The starting design is a nanobody (VHH) that sits against a helix and a neighboring strand of its target, a thiamine-binding protein domain-containing protein from Streptomyces.

Target: MTGQSRRVYEIHVHVPVGKDAQELQEVISLILCPVPDHAPPCPVPWATAAVGTQINVGLYATEEEANRLLVEIATVAKGANVTLHHDVDPADYQELIRQYEIEAGPR

Starting design: QLQLVESGGGLVQAGGSLRLSCTASGSVSGMGWFRQGPGKEREFVAEISGSGSSTYYVDSVKGRFTISRDNAKNTLYLQMNSLKSEDTAVYYCAAVYSENGISTLHWGKGTRVTVSS

Numbering is sequential along each chain and follows no antibody scheme. All structures and outcomes here are computed, with each change's effect inferred from a predicted complex rather than measured.

The binder's CDR3 loop runs along the target strand, with backbone hydrogen bonds from S103 to target L84 and from G101 to target H86. Binder F34, V96 and L105 cover the helix at target L70, V71, A74 and T75, and binder E41 forms a salt bridge with target K78. This design is the current lead as the trials begin.

Trial 1 is S103->N. Besides its backbone bond, the serine rests against target L84 and hydrogen-bonds to target H86. For this variant, the predicted affinity declines. No reliable pose emerges, but asparagine may be too large for the site.

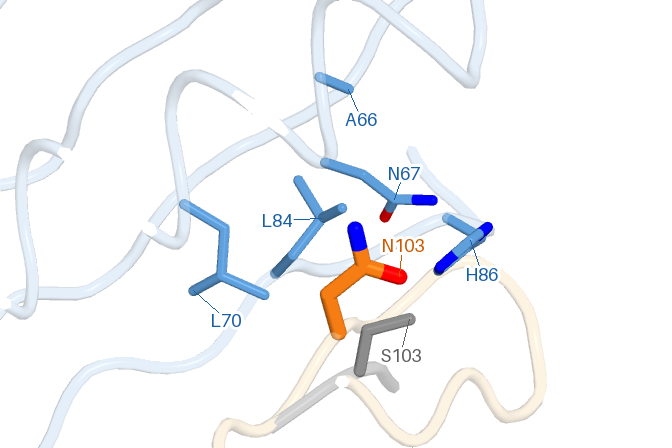
S103->N overlaid on the earlier pose near target L84 and H86, with the old side chain gray, the new one orange and target residues blue. Here and below, any dashes link polar atoms that lie close in one sampled model; a bond that most other predictions lack is treated as absent in the text.

Trial 2, G101->Y, replaces a glycine that meets target H86 through its backbone. It seems that tyrosine, placed in the current lead, is inconsequential for predicted binding. It keeps the backbone bond and lies against target H86 and D87, but added surface alone apparently gains little. Glycine stays.

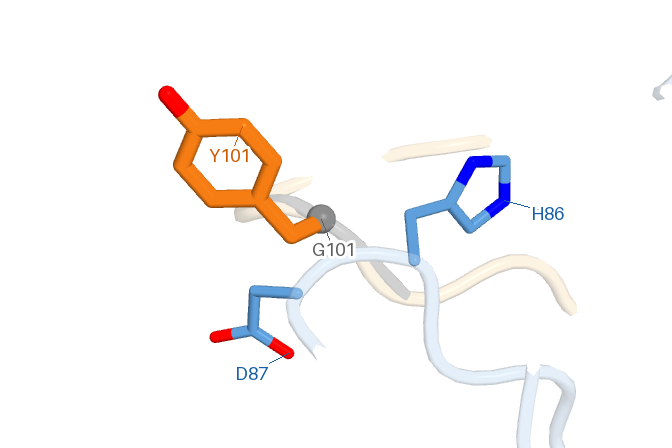
G101->Y beside target H86 and D87.

Trial 3 makes S54->N in CDR2, where serine only grazes E64 on the target helix. The thing to know about this change is that it strengthens the modelled interaction, so it is carried forward. Asparagine presses against target E64 and hydrogen-bonds to it, while binder Y56 settles onto target R68. The amide probably spans a gap that serine cannot.

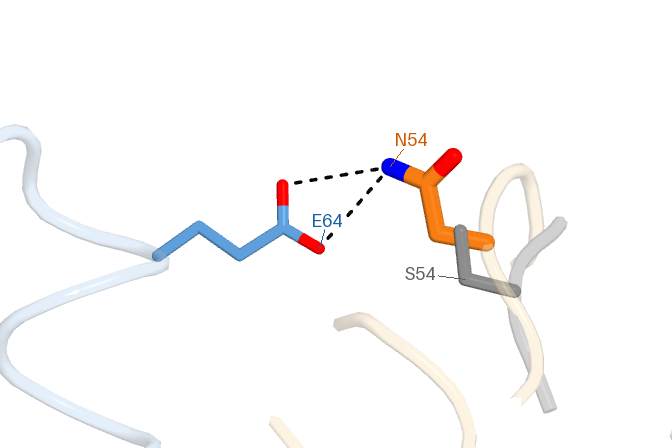
S54->N beside target E64.

Trial 4, S29->M, alters a CDR1 serine that brushes target N67. With methionine in place, the binder is predicted to underperform the current lead. M29 finds no lasting partner and binder N54 loses its packing against target E64, suggesting that the bulk disturbs the neighboring loop.

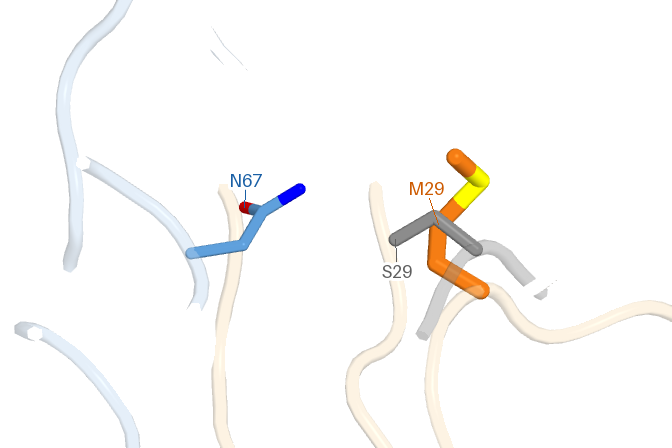
S29->M near target N67.

Trial 5 is E47->S, at a framework glutamate in marginal contact with target R68. In terms of predicted binding, this is a large step backward. The variant has no dependable pose. So faint a contact hardly explains the loss, though longer-range attraction to the arginine may matter.

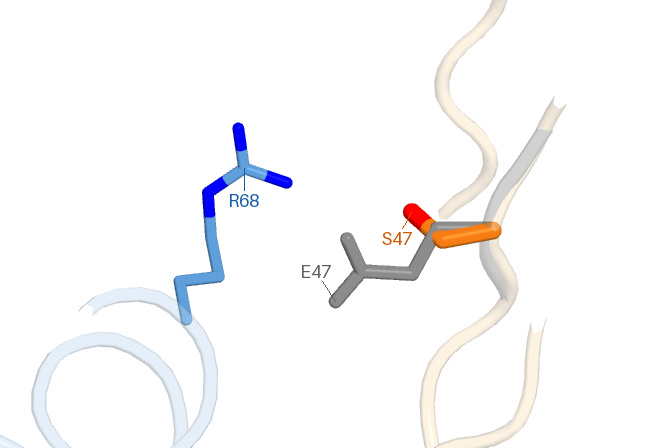
E47->S overlaid on the earlier pose near target R68.

Trial 6 returns to S103->N, at the serine contacting target L84 and H86, now with binder N54 present. The computed affinity declines. Asparagine keeps the backbone bond and hydrogen-bonds to target N67 and H86, but binder L105 loses contact with target A74. Making room for the amide seems to cost nonpolar packing nearby.

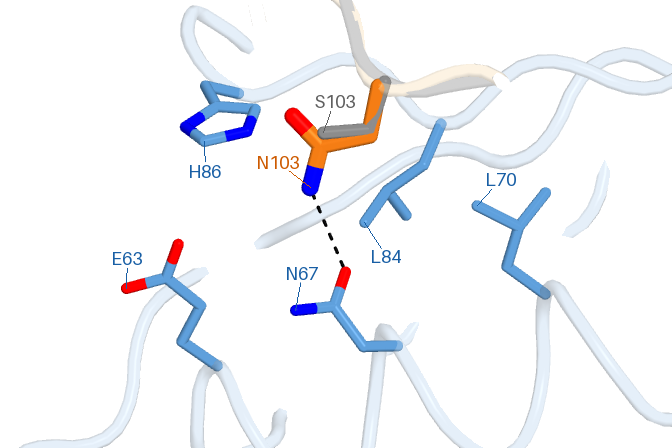
S103->N among target N67, L70, L84 and H86.

Trial 7, S103->F, puts a ring where the serine meets target L84 and H86. Placed in the current lead, it seems highly unfavorable to predicted binding. The binder cannot be positioned with confidence; phenylalanine lacks the hydroxyl and probably crowds the paired backbones.

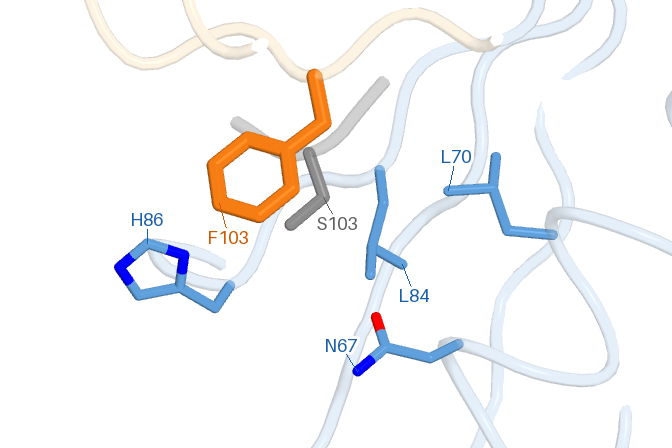
S103->F among target N67, L70, L84 and H86.

Trial 8 makes S98->T, at a CDR3 serine that just reaches target H86. This change strengthens the predicted interaction and joins the current lead. Threonine rests against the histidine, so its extra methyl group may fill a small gap or steady the loop.

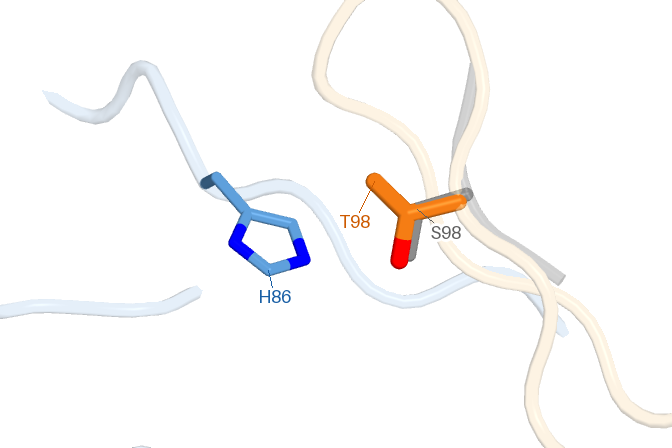
S98->T beside target H86.

Trial 9 retries E47->S, with the glutamate now lightly touching target R68 and V71. With serine in place, the binder is expected to fall far short of the current lead. Again no trustworthy pose results, and the lost charge and reach are plausible causes.

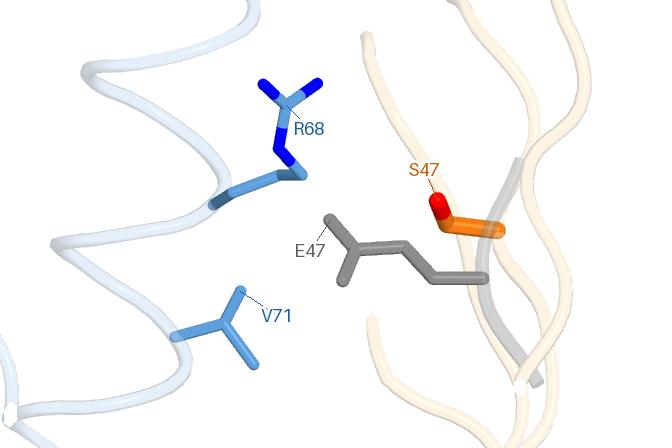
E47->S near target R68 and V71.

Trial 10 tests S103->N alongside binder T98, again replacing the serine bonded to target L84 and H86. For modelled binding, it is a major step back from the current lead. The pose is uncertain, but the result fits a site with little spare room.

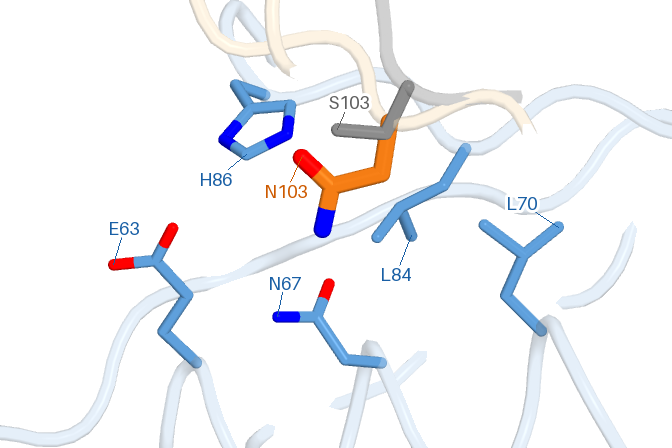
S103->N overlaid on the earlier pose near target N67, L84 and H86.

Trial 11 is V96->S, at a valine seated against target N67 and L70. For this variant, the predicted affinity drops steeply. No clear pose is found. A small polar group probably leaves the target leucine without its hydrophobic partner.

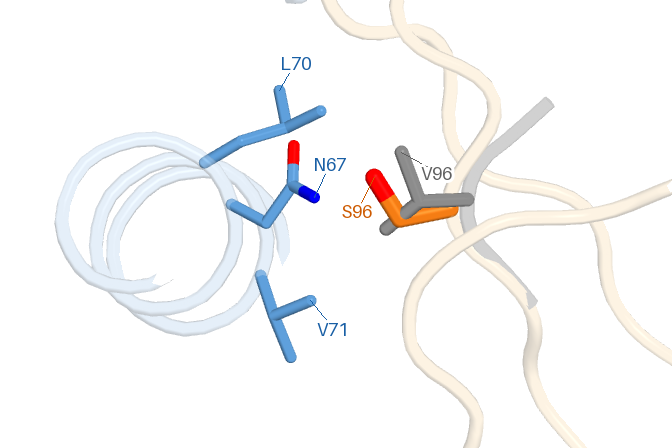
V96->S overlaid on the earlier pose near target N67, L70 and V71.

Trial 12, N54->H, replaces the asparagine hydrogen-bonded to target E64. Histidine here appears unfavorable to computed binding. It only skims the glutamate, and binder Y56 loses both a hydrogen bond to target E64 and its contact with target R68. The ring likely cannot reproduce the amide's geometry.

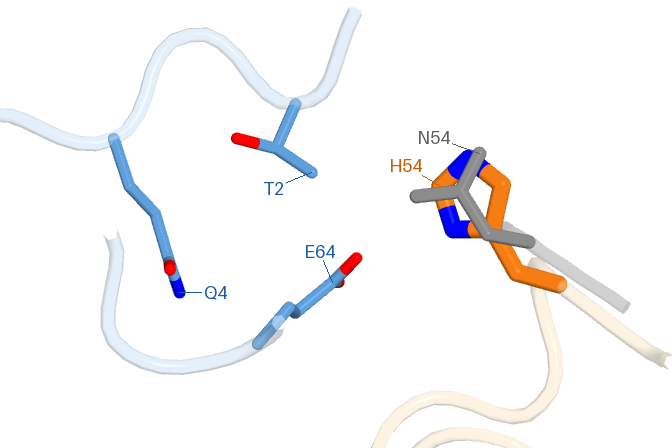
N54->H near target T2, Q4 and E64.

Trial 13, E47->D, shortens the acid that grazes target R68 and V71. The change weakens the predicted interaction. Aspartate forms a salt bridge with target R68, yet binder Y56 loses its bond to target E64 and binder L105 parts from target A74. Engaging the arginine with a shorter chain may shift the binder.

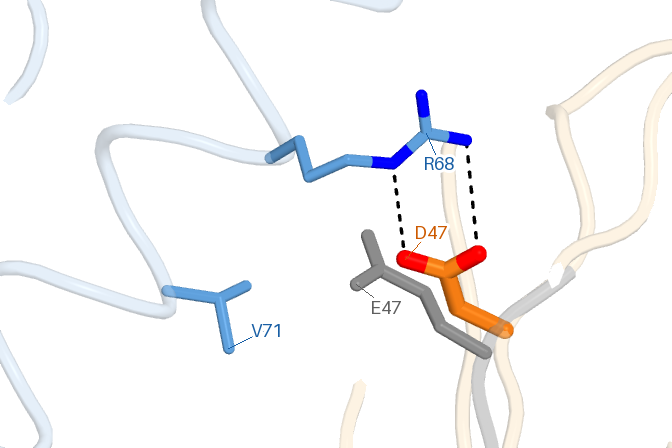
E47->D beside target R68 and V71.

Trial 14, N54->G, removes the side chain that bonds to target E64. With glycine in place, the binder is predicted to trail the current lead. The position has no stable contact, and binder Y56 again loses its bond to target E64 and its packing on target R68. Asparagine thus seems to support its neighbor too.

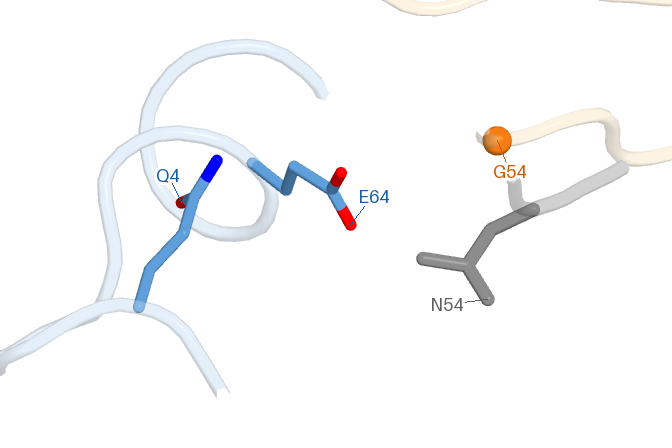
N54->G near target Q4 and E64.

Trial 15 is G101->R, at the glycine whose backbone bonds to target H86. In terms of predicted binding, it improves on the current lead and is kept. Arginine retains that bond, lies against target H86 and D87, and forms a salt bridge with the aspartate. Tyrosine covers the same residues without benefit, so charge is the likely difference.

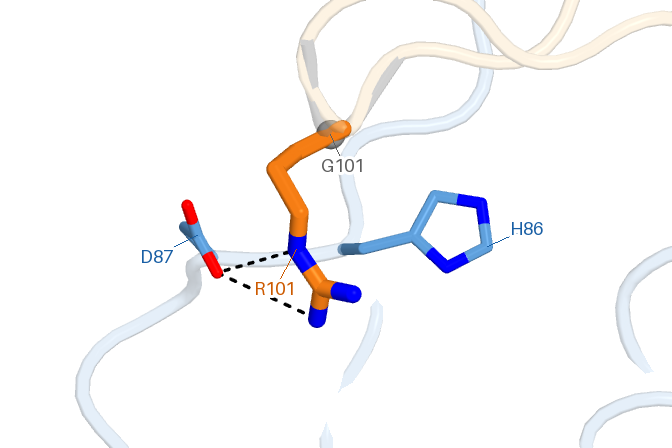
G101->R beside target H86 and D87.

Trial 16 makes G30->Q in CDR1, where glycine scarcely meets target N67. For this variant, the modelled affinity improves, and it becomes the current lead. Glutamine rests on target N67, probably extending the binder's coverage of the helix.

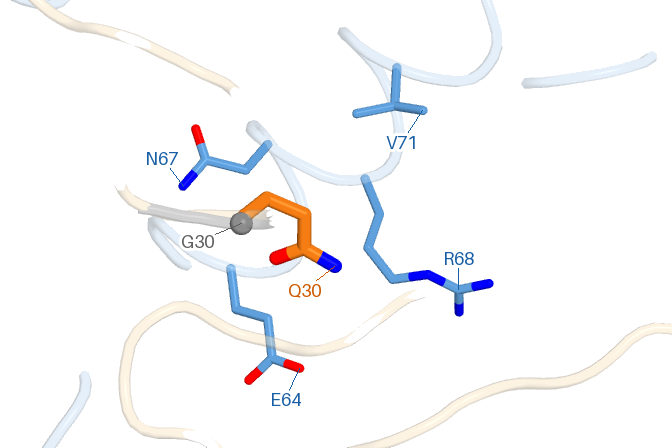
G30->Q among target E64, N67, R68 and V71.

Trial 17, I102->V, trims a side chain lying across target T83 and H85. The change seems inconsequential for predicted binding, and isoleucine stays. Valine keeps both contacts, and binder S29 gains a hydrogen bond to target N67. The extra carbon appears dispensable.

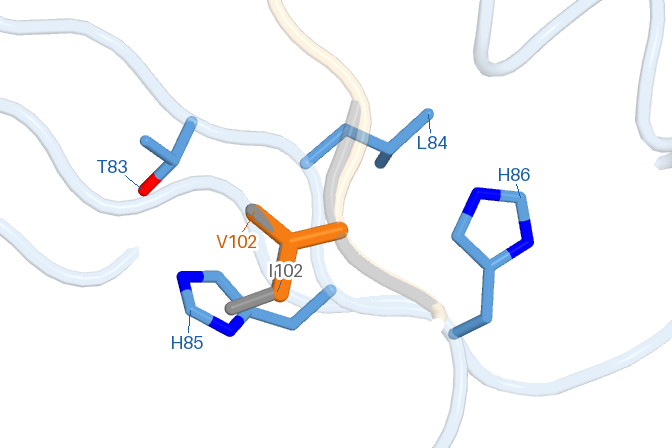
I102->V beside target T83 and H85.

Trial 18 is T104->S, at a threonine resting on target T83. It leaves the computed interaction about where it is and is not adopted. Serine makes only glancing contact with target L70, V82 and T83, which suggests that threonine's methyl group contributes little.

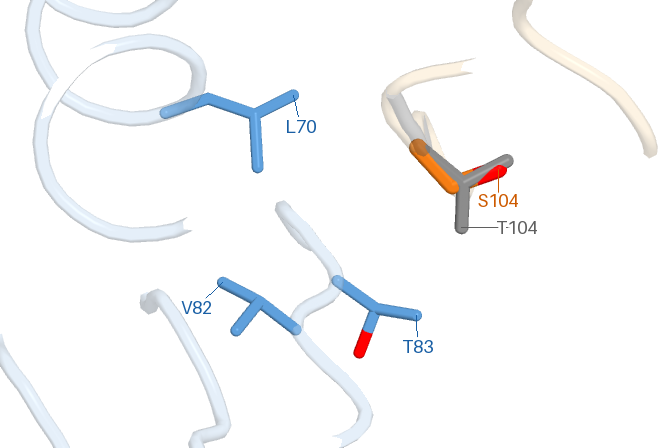
T104->S near target L70, V82 and T83.

The best design overall carries G30->Q, S54->N, S98->T and G101->R. It is predicted to bind far better than the start, and its interface is modelled with confidence.

Final design: QLQLVESGGGLVQAGGSLRLSCTASGSVSQMGWFRQGPGKEREFVAEISGSGSNTYYVDSVKGRFTISRDNAKNTLYLQMNSLKSEDTAVYYCAAVYTENRISTLHWGKGTRVTVSS

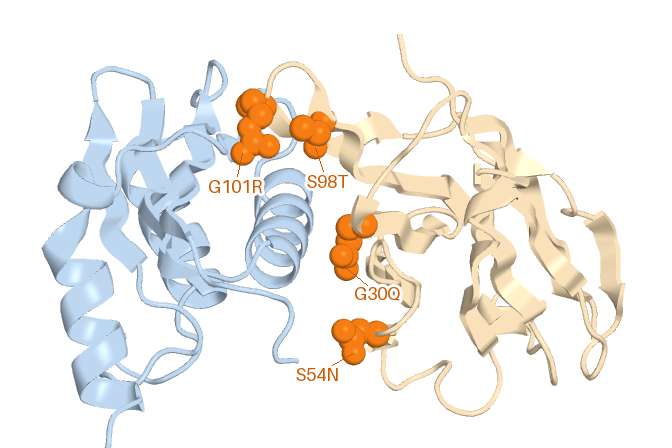
The final complex, with the target pale blue, the binder pale orange and side chains that differ from the start as orange spheres.

Against this target, the predictions favor a binder whose CDR3 backbone pairs with target L84 and H86 while hydrophobic side chains at binder 34, 96 and 105 cover the helix. Within CDR3 they prefer a small serine at 103, threonine at 98, and arginine at 101 to meet target D87. Along the polar part of the helix, they favor binder Q30 against target N67, binder N54 and Y56 around target E64 and R68, and the full length of glutamate at binder 47, near target R68 and V71.

Binder positions 102 and 104 each tolerate a slightly smaller residue. The predictions argue against enlarging binder S103, putting serine at 96 or methionine at 29, shortening E47 even with its charge intact, and trading N54 for histidine or glycine. A new hydrogen bond or salt bridge is unlikely to help when it comes at the cost of existing contacts with the helix.